Mutations in a minibinder designed against the Gordonia copper chaperone PCu(A)C

The starting design was a 94-residue helical minibinder that lay with its first two helices against a methionine-rich face of the copper chaperone PCu(A)C from Gordonia. All structures and binding effects described here were computed, and none was measured.

Target sequence: MFSSTSTTRRARRPLAILAALTLPLAVTTACSSDDTPATQADSVTITDQWVKASDKQMTGAFGTVANTSDREVTLTGGDTDVADRVEVHEMAPAGDGTMTMRQVDGGLKIAGGQTVSLEPGGNHIMLMDLKRPIEAGQTVTITLRFGDGSTREMVAHARDFRGANEEYTPGHGSSDTGSDG

Starting binder sequence: QKIDLRRYLEEVQIFIDIQENEKYFKYFAKNFRYFAKNASKKDSKKIKKIFSQLAKLFELFAELLDKGDEEDYQDQFNQAKERIKRLIDELLKQ

Folding the sequences together gives this model.
Amino acid sequence: MFSSTSTTRRARRPLAILAALTLPLAVTTACSSDDTPATQADSVTITDQWVKASDKQMTGAFGTVANTSDREVTLTGGDTDVADRVEVHEMAPAGDGTMTMRQVDGGLKIAGGQTVSLEPGGNHIMLMDLKRPIEAGQTVTITLRFGDGSTREMVAHARDFRGANEEYTPGHGSSDTGSDG
Amino acid sequence: QKIDLRRYLEEVQIFIDIQENEKYFKYFAKNFRYFAKNASKKDSKKIKKIFSQLAKLFELFAELLDKGDEEDYQDQFNQAKERIKRLIDELLKQ
């Protein structure tokens, strides 16, 4: 008439460990390369590039420029077959209480790991003394020059305004207007 | 040190179509007020008047841009833009 035996041990439960979030510690600076040192142009990526379509004597070129290296790069200018000069411009004080757009003295410096927007009213590229009109949908190639003399091509589509990136589709009639009106 | 007016007018024409930040149009207004105020006695009364009109139009343009998508302001915005372009073209023909 005695049916109870005391439980003798409390099992220690293994602690359920949340999966260790492997944060990539990833900042391994494995910069050992035996090849020719990278140029400034090699360290630059260009995205969202476009040119303002124009029938005037000049126009602007825009985009996003990222320096993927740990060293400063300098965008000093460039060349293109559509204009006599390529200048890097800024909005700057003129010293008399006015603001002007002018060429950046010594070029545009981009710190290591930094991204710079080339945009209207900020830093931007100007194509000076256009040799011919630039029409929307045309492709414009600008050879950008950097502080070490290296170059990088910027291939941009011409647009009438910032948001009109669908006006040109190569080789297709998908540009049909579906709207009546 | 001094602004090359022709080059400045040409650059402004590019940005009027594509610039969306109203503060830069306030800078243009300030510049044209300065030009109107500091026009020499040799400048025609017409050119001085055009500078004053551009200053006012750029102030209006900045205000309309800041008001955004209200349909009543879109027509005024487009009219101000077109008038600015005509006045700049007139200055460039001088």
């Amino acid at each position: 008439m005695f049916s109870s035996t005391s439980t003798t041990r409390r099992a220690r439960r293994p602690l359920a460990i949340l999966a260790a979030l492997t944060l990539p510690l990833a900042v391994t600076t494995a910069c050992s390369s035996d090849d020719t040192p990278a140029t400034q142009a090699d360290s630059v990526t260009i995205t969202d590039q476009w040119v303002k379509a124009s029938d005037k004597q000049m126009t602007g070129a825009f985009g996003t420029v990222a320096n993927t290296s740990d060293r400063e790069v300098t965008l000093t200018g460039g060349d293109t077959d559509v204009a006599d000069r390529v200048e890097v411009h800024e909005m700057a004080p003129a010293g008399d209480g006015t603001m002007t757009m002018r060429q950046v003295d010594g070029g545009l410096k981009i710190a290591g790991g930094q991204t710079v927007s080339l945009e209207p009213g900020g830093n931007h590229i100007m194509l000076m003394d256009l040799k011919r009109p630039i029409e929307a949908g045309q492709t414009v190639t600008i050879t950008l020059r950097f502080g070490d003399g290296s170059t990088r091509e910027m291939v941009a589509h011409a647009r009438d305004f910032r948001g009109a990136n669908e006006e040109y589709t190569p080789g297709h009639g998908s540009s049909d207007t579906g709207s009546d009106g | 040190q001094k602004i090359d007016l022709r080059r400045y007018l040409e650059e402004v024409q590019i940005f009027i179509d594509i610039q969306e930040n109203e503060k830069y149009f306030k800078y243009f207004a300030k510049n044209f007020r300065y030009f109107a105020k500091n026009a020499s006695k040799k400048d025609s009364k017409k050119i001085k008047k055009i500078f004053s009109q551009l200053a006012k139009l750029f102030e209006l343009f900045a205000e309309l841009l800041d008001k955004g998508d209200e349909e009543d302001y879109q027509d005024q915005f487009n009219q101000a833009k077109e008038r600015i372009k005509r006045l700049i073209d007139e200055l460039l023909k001088q």

Helix 1 of the binder ran from the target's Met128 and His89, past Met58 and Met101, to Trp50, Lys52 and Pro120. Helix 2 covered target Met91 and the stretch from Asp96 to Met101. Each round mutated the binder's best design so far and was judged against it.

Round 1 introduced p.Ile14Val and p.Tyr34Lys. In helix 1, Ile14 had touched target Lys52, Met58 and Thr59; in helix 2, Tyr34 had rested on target Asp96 and Thr98. The variant was predicted to bind better, and both mutations were kept. The binder shifted, with Val14 retaining Met58 and Thr59 and Lys34 forming a salt bridge to Asp96. Charge pairing or the new seating may have helped, but the two mutations were not tested separately.

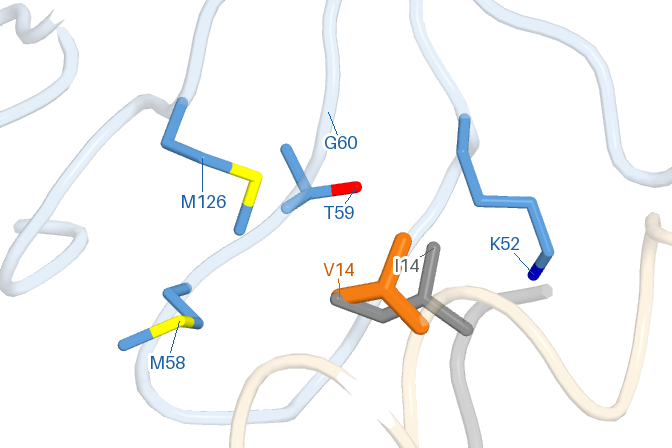
The p.Ile14Val site with target Lys52, Met58 and Thr59, showing the old side chain in gray, the new one in orange and target residues in blue. Only one of the repeated predictions is pictured each time, with dashes for its possible hydrogen bonds; some don't hold up in repeat predictions, and the text doesn't count them.

Round 2 combined p.Phe15Leu and p.Ile18Met in helix 1. Phe15 had contacted target Phe62, Met91, Pro120 and His124, and Ile18 target Trp50, Lys52, Phe62 and Pro120. The pair produced much weaker predicted binding and was discarded. The variant could not be placed reliably on the target. Both replacements were hydrophobic, suggesting that this patch also demands a particular shape.

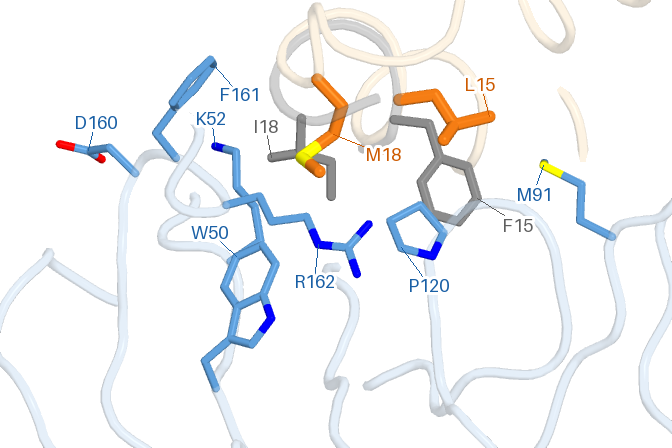
Mutations p.Phe15Leu and p.Ile18Met overlaid on the earlier design's pose, with target Trp50, Lys52, Met91 and Pro120.

Round 3 tested p.Glu20Pro, at a loop residue with no consistent target contact. Under this mutation, predicted binding was worse, and it was not retained. Pro20 made no lasting contact either, but the binder moved, and its Glu11 lost a hydrogen bond to target His124 and its Phe15 lost target Phe62. Any effect of proline's rigid backbone was presumably indirect.

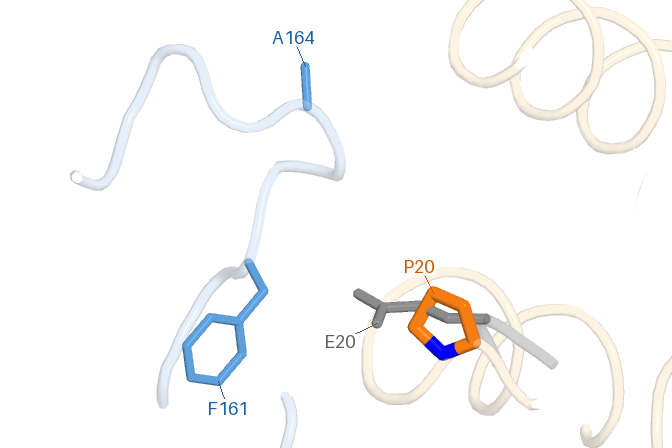
The p.Glu20Pro site with target Phe161 and Ala164.

Round 4 paired p.Arg7Asp with p.Phe15Met. Arg7 had made a salt bridge to target Glu87, a hydrogen bond to His89 and a contact with Met128, while Phe15 occupied the patch around target Pro120. The binder was expected to bind more tightly, and both were carried forward. Asp7 lay against Met58 and Met128, and Met15 kept Met91, Pro120 and His124. The binder's Gln1 gained a backbone hydrogen bond to target Gln103. Flexible methionine may fit the patch well, and Arg7's polar contacts appeared dispensable.

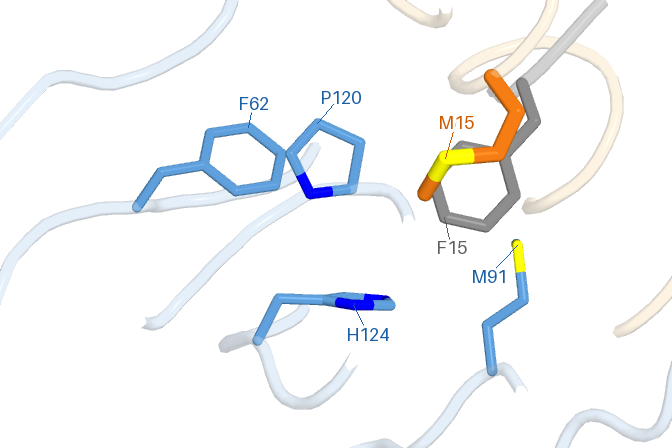
The p.Phe15Met site with target Phe62, Met91, Pro120 and His124.

Round 5 introduced p.Glu10Phe and p.Ile18Leu. Glu10 had lain against target Gln57 and Met58, and Ile18 against target Trp50, Lys52, Phe62, Pro120 and Phe161. Predicted binding deteriorated sharply, and neither was kept. In a shifted pose, Phe10 lost Gln57 and Leu18 lost Lys52 and Phe62. Leucine branches farther from the backbone than isoleucine and may have filled the site less well, although Phe10 could share the blame.

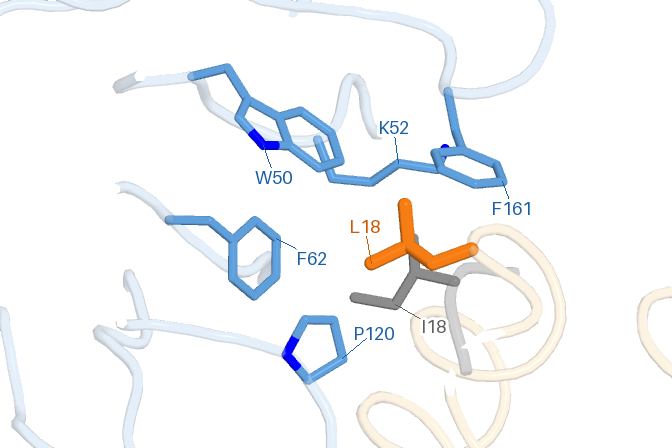
The p.Ile18Leu site with target Trp50, Lys52, Phe62, Pro120 and Phe161.

Round 6 tested p.Ile3Leu in the N-terminal loop, where Ile3 had touched target Met101 and Arg102. With it in place, modelled binding was stronger than for the best design so far, and it was adopted. Leu3 kept both contacts and also reached target His89, while binder Tyr24 gained a hydrogen bond to the backbone of target Gly121. Leucine's forked tip probably suited the space beside His89.

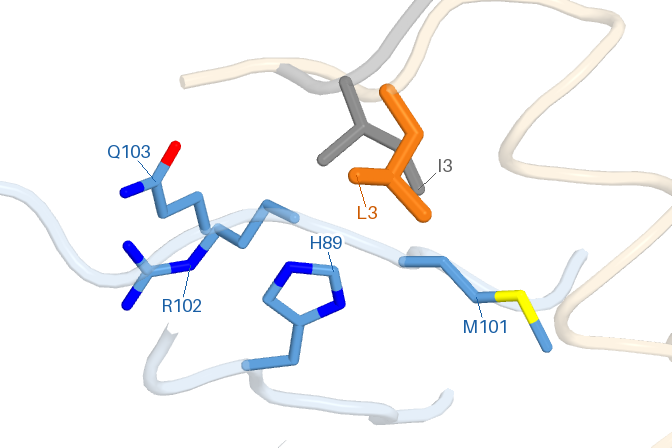
The p.Ile3Leu site with target His89, Met101 and Arg102.

Round 7 combined p.Glu20Pro, p.Asn31Thr, p.Phe61Ala and p.Tyr73Phe. Asn31 had touched target Thr98 and Met99 and hydrogen-bonded to the latter's backbone. Glu20 had only grazed the target near Ala164, and Phe61 and Tyr73, in helices 3 and 4, had no persistent contact. This variant was predicted to bind better, and all four were retained. Thr31 preserved the hydrogen bond and the Thr98 contact, while the other three stayed off the interface. Binder Tyr8 gained a hydrogen bond to the Met99 backbone, and Met15 reached target Phe62. No single mutation could be credited, and given round 3, Pro20 may have depended on its context or simply been carried along.

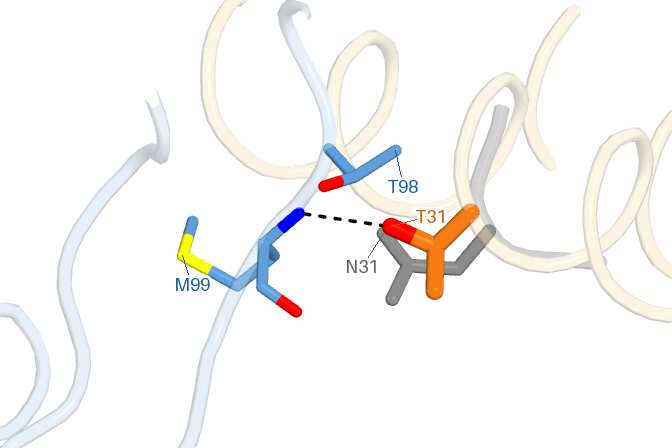
The p.Asn31Thr site with target Thr98 and Met99.

Round 8 introduced p.Gln13Glu and p.Lys34Thr. Gln13 had brushed target Lys56, and Lys34 had paired with target Asp96. The pair left predicted binding essentially unaltered and was not adopted. Glu13 found no regular partner, and Thr34 only skimmed target Thr98. The lost salt bridge therefore seemed to contribute little, as is common for exposed ion pairs.

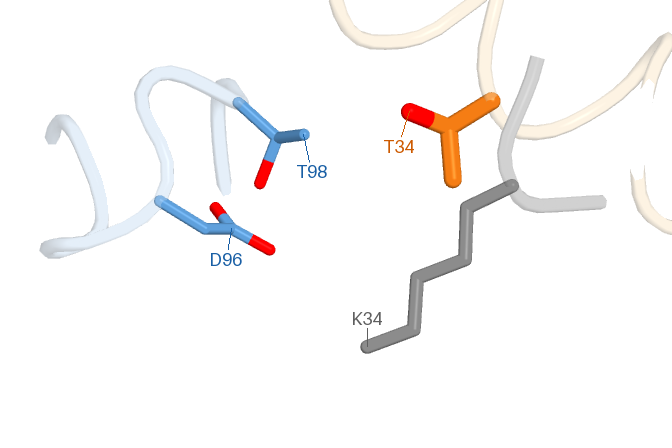
The p.Lys34Thr site with target Asp96 and Thr98.

Round 9 combined p.Lys2Arg, p.Tyr8Phe, p.Glu10Arg and p.Tyr27Gln. Lys2 had grazed target Met101 and Arg102, and Glu10 had touched Gln57 and Met58. Tyr8 had contacted target Met101 and bonded to the Met99 backbone, while Tyr27 covered Pro93, Gly97 and Met99. Under these mutations, predicted binding was worse, and they were dropped. Both arginines kept the earlier contacts, but Phe8, lacking a hydroxyl, lost the hydrogen bond, and Gln27 held only Met99. Either tyrosine could plausibly account for the decline.

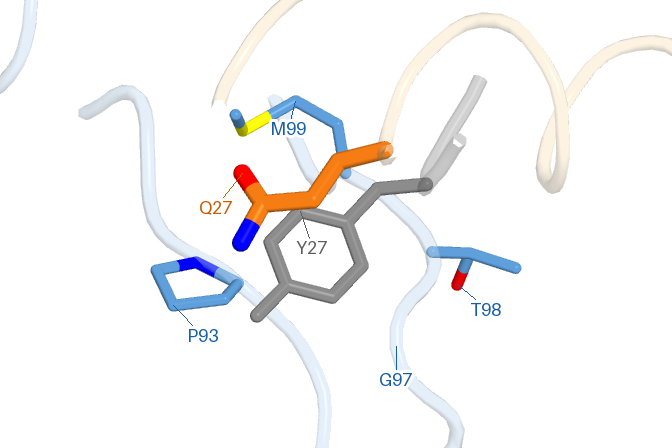
The p.Tyr27Gln site with target Pro93, Gly97, Thr98 and Met99.

Round 10 introduced p.Gln1Asp, p.Leu3Ser, p.Tyr8Phe and p.Val12Phe. Gln1 and Leu3 had made backbone hydrogen bonds to target Gln103 and Met101, respectively, and Leu3 had also touched His89 and Arg102. Tyr8 had bonded to target Met99 and, like Val12, rested on Met101. The binder was expected to bind far less tightly, and the set was rejected. The pose changed, Asp1 and Ser3 disengaged, Phe8 again lacked the hydrogen bond, and Phe12 scarcely reached Met101. A small polar serine probably could not anchor the N-terminus as leucine had.

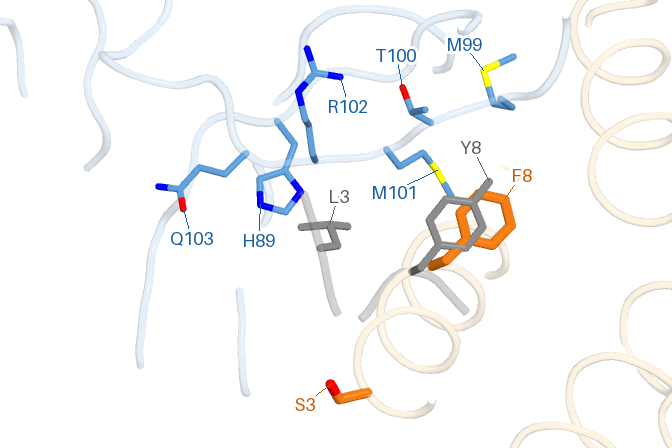
The p.Leu3Ser and p.Tyr8Phe sites with target His89, Met99, Met101 and Arg102.

Round 11 combined p.Glu11Arg, p.Tyr24Val, p.Lys30Arg and p.Lys34Phe. Glu11 had hydrogen-bonded to target His89 and His124 while touching Met101 and Met126, and Tyr24 had covered target Met91, Met99 and Gly121. Lys30 had touched target Asp96 and Gly97 and bonded to the Asp96 backbone; Lys34 had made the salt bridge. Predicted binding fell steeply, and none was kept. Arg11 retained the bond to His89 but not to His124, Val24 reached only Met99, and positions 30 and 34 both lost Asp96. Reversing the charge between the histidines and removing an aromatic ring were likely costs.

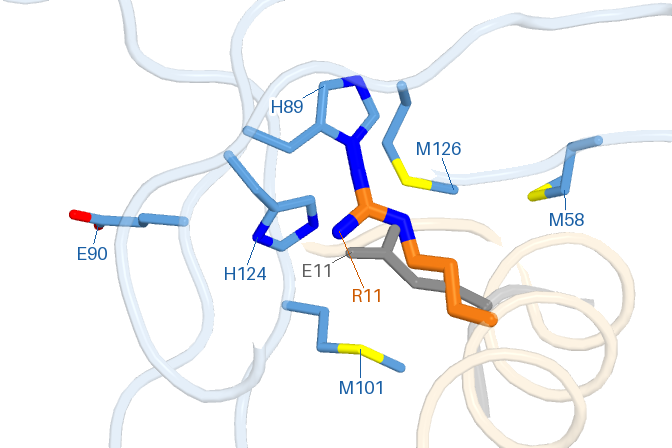
The p.Glu11Arg site with target Met58, His89, His124 and Met126.

Round 12 tested p.Asp17Asn in helix 1, where Asp17 had formed a salt bridge with target Lys52. With this mutation, modelled binding was weaker than for the best design so far, so Asp17 stayed. The binder shifted, and Asn17 made only glancing contact with target Lys52 and Phe161. Because asparagine is similar in size but neutral, the result pointed to the negative charge as the useful feature.

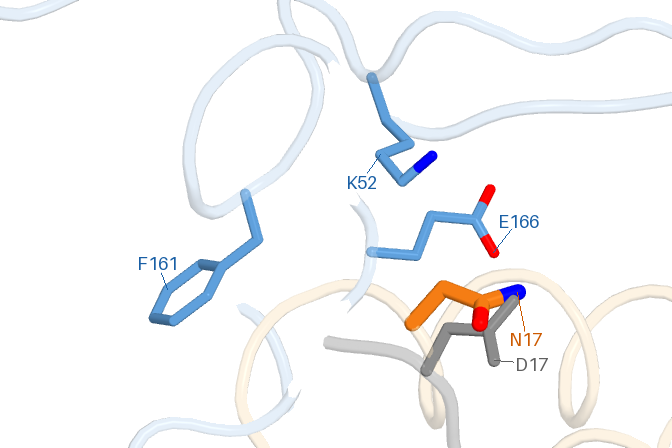
The p.Asp17Asn site with target Lys52, Phe161 and Glu166.

Round 13 paired p.Tyr24Leu with p.Lys30Tyr in helix 2. Tyr24 had spanned target Met91, Met99 and Gly121, and Lys30 had engaged target Asp96 and Gly97. The variant was predicted to bind worse and was set aside. Leu24 touched only Met91, and Tyr30 lay on Gly97 and Thr98 without the Asp96 hydrogen bond. Like valine, leucine seemed too small to bridge both methionines, though its effect was not isolated.

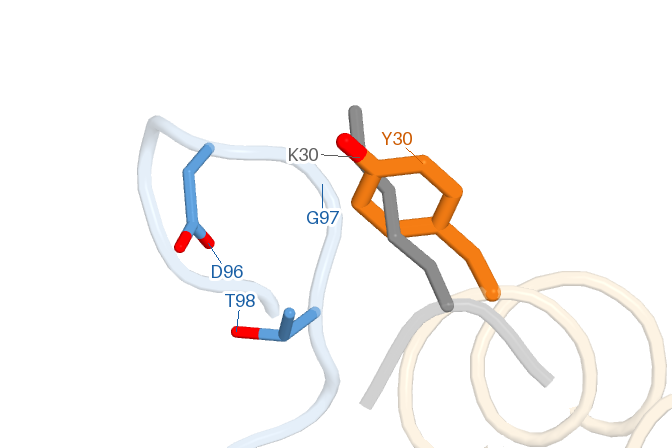
The p.Lys30Tyr site with target Asp96, Gly97 and Thr98.

Round 14 combined p.Glu10Ile, p.Asp17Trp, p.Ile18Trp and p.Lys30Leu. Glu10 had touched target Gln57 and Met58, Asp17 had paired with Lys52, Ile18 had sat among Trp50, Lys52, Phe62 and Pro120, and Lys30 had bonded to Asp96. The set produced much weaker predicted binding and was discarded. In an altered pose, Ile10 added target Lys56, but both tryptophans lost Lys52, Trp18 lost Phe62, and Leu30 lost Asp96. The two large rings probably could not fit at this end of helix 1.

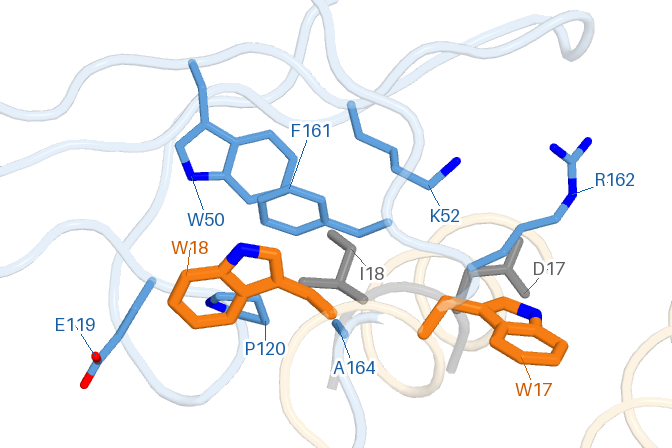
The p.Asp17Trp and p.Ile18Trp sites with target Trp50, Lys52, Pro120 and Phe161.

Round 15 introduced p.Asp17Ile and p.Ile18Gln, replacing the partner of target Lys52 and the residue lodged among target Trp50, Phe62 and Pro120. Under this pair, predicted binding was far worse, and it was dropped. No dependable placement emerged. Removing the charge while putting a polar amide against a largely nonpolar patch probably mismatched both sites.

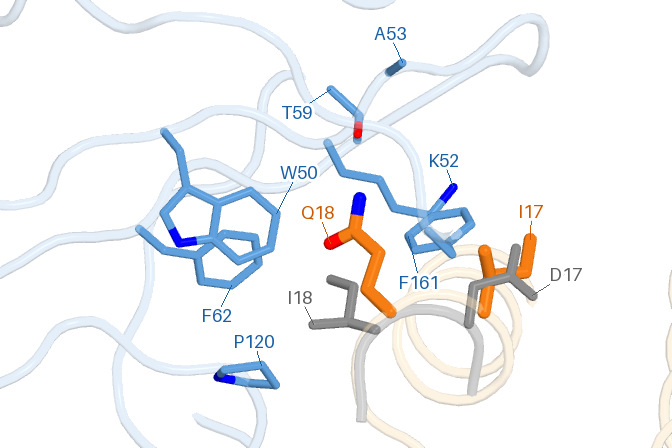
Mutations p.Asp17Ile and p.Ile18Gln overlaid on the earlier design's pose, with target Trp50, Lys52, Phe62 and Pro120.

Round 16 paired p.Glu11Tyr with p.Phe28Leu. Glu11 had bridged target His89 and His124, and Phe28 had rested on target Met99 and Met101. The binder was expected to bind much less tightly, and neither was retained. Tyr11 touched more of the target and hydrogen-bonded to His124 and the Pro120 backbone, but lost His89, while Leu28 lost Met101. The binder moved, and its Leu3, Val12 and Val14 each lost a contact, suggesting that the ring's gains came at its neighbours' expense.

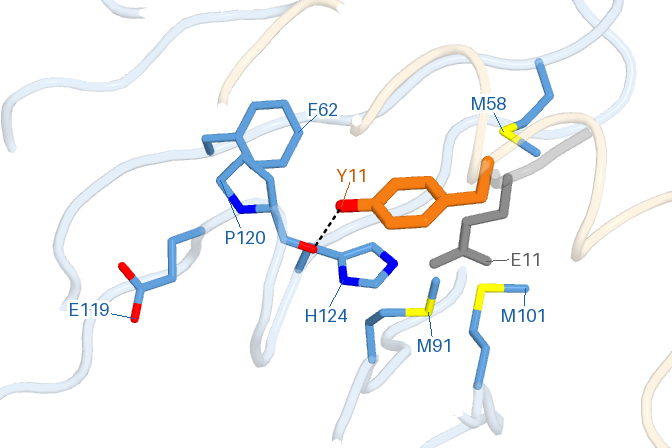
The p.Glu11Tyr site with target Met91, Met101, Pro120 and His124.

Round 17 combined p.Leu3Trp, p.Tyr8Leu, p.Lys30Tyr and p.Asp89Trp. Leu3 had touched target His89, Met101 and Arg102, and Tyr8 and Lys30 had bonded to the target backbone at Met99 and Asp96. The binder's Asp89, in helix 4, had formed a salt bridge with target Lys56. Predicted binding deteriorated greatly, and the set was rejected. The variant's position on the target was uncertain, so crowding at position 3 and lost polar contacts remained only possible causes.

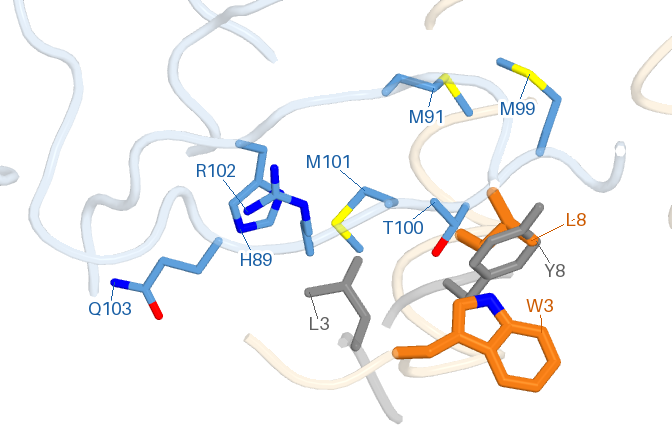
The p.Leu3Trp and p.Tyr8Leu sites with target His89, Met99, Met101 and Arg102.

Round 18 introduced p.Leu3Ala and p.Ile18Lys. Leu3 had lain beside target His89, Met101 and Arg102, and Ile18 in the patch around target Trp50. With both in place, modelled binding was far weaker than for the best design so far, and neither was kept. No credible pose was obtained. Alanine probably left its site underfilled, while lysine would have brought a positive charge beside target Lys52.

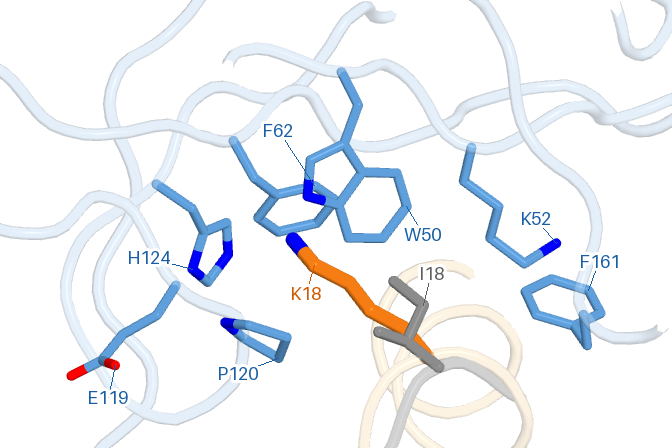
Mutation p.Ile18Lys overlaid on the earlier design's pose, with target Trp50, Lys52, Phe62 and Pro120.

The best design overall was that of round 7, carrying p.Ile3Leu, p.Arg7Asp, p.Ile14Val, p.Phe15Met, p.Glu20Pro, p.Asn31Thr, p.Tyr34Lys, p.Phe61Ala and p.Tyr73Phe. It was predicted to bind far better than the starting design, with a confidently modelled interface.

Final binder sequence: QKLDLRDYLEEVQVMIDIQPNEKYFKYFAKTFRKFAKNASKKDSKKIKKIFSQLAKLFELAAELLDKGDEEDFQDQFNQAKERIKRLIDELLKQ

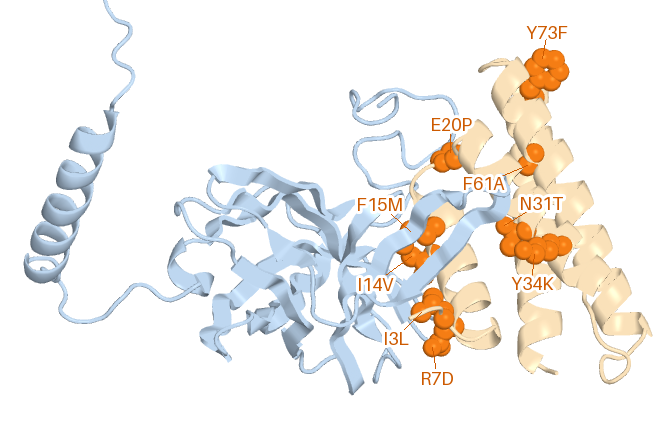
The final complex, with the target in pale blue, the binder in pale orange and side chains that differ from the start as orange spheres.

The predictions favored a binder that covered the target's methionines with well-fitted nonpolar side chains and added a few precise polar contacts. Single mutations supported leucine at binder position 3, beside target His89 and Met101, and a negative charge at position 17, opposite target Lys52. Combined mutations suggested isoleucine at 18 against target Trp50, Phe62 and Pro120, and glutamate at 11 between target His89 and His124. They also favored aromatic rings at 8, 24, 27 and 28 over the target's Met91 to Met101 stretch, with Tyr8 and Lys30 bonding to its backbone. Valine at 14, methionine at 15 and threonine at 31 were compatible with improved predicted binding, whereas the salt bridge from position 34 appeared optional. The predictions argued against neutralizing Asp17, shrinking the aromatic residues of helix 2, placing very small or very bulky residues at position 3, and replacing Glu11 or Ile18, even with leucine in the latter case.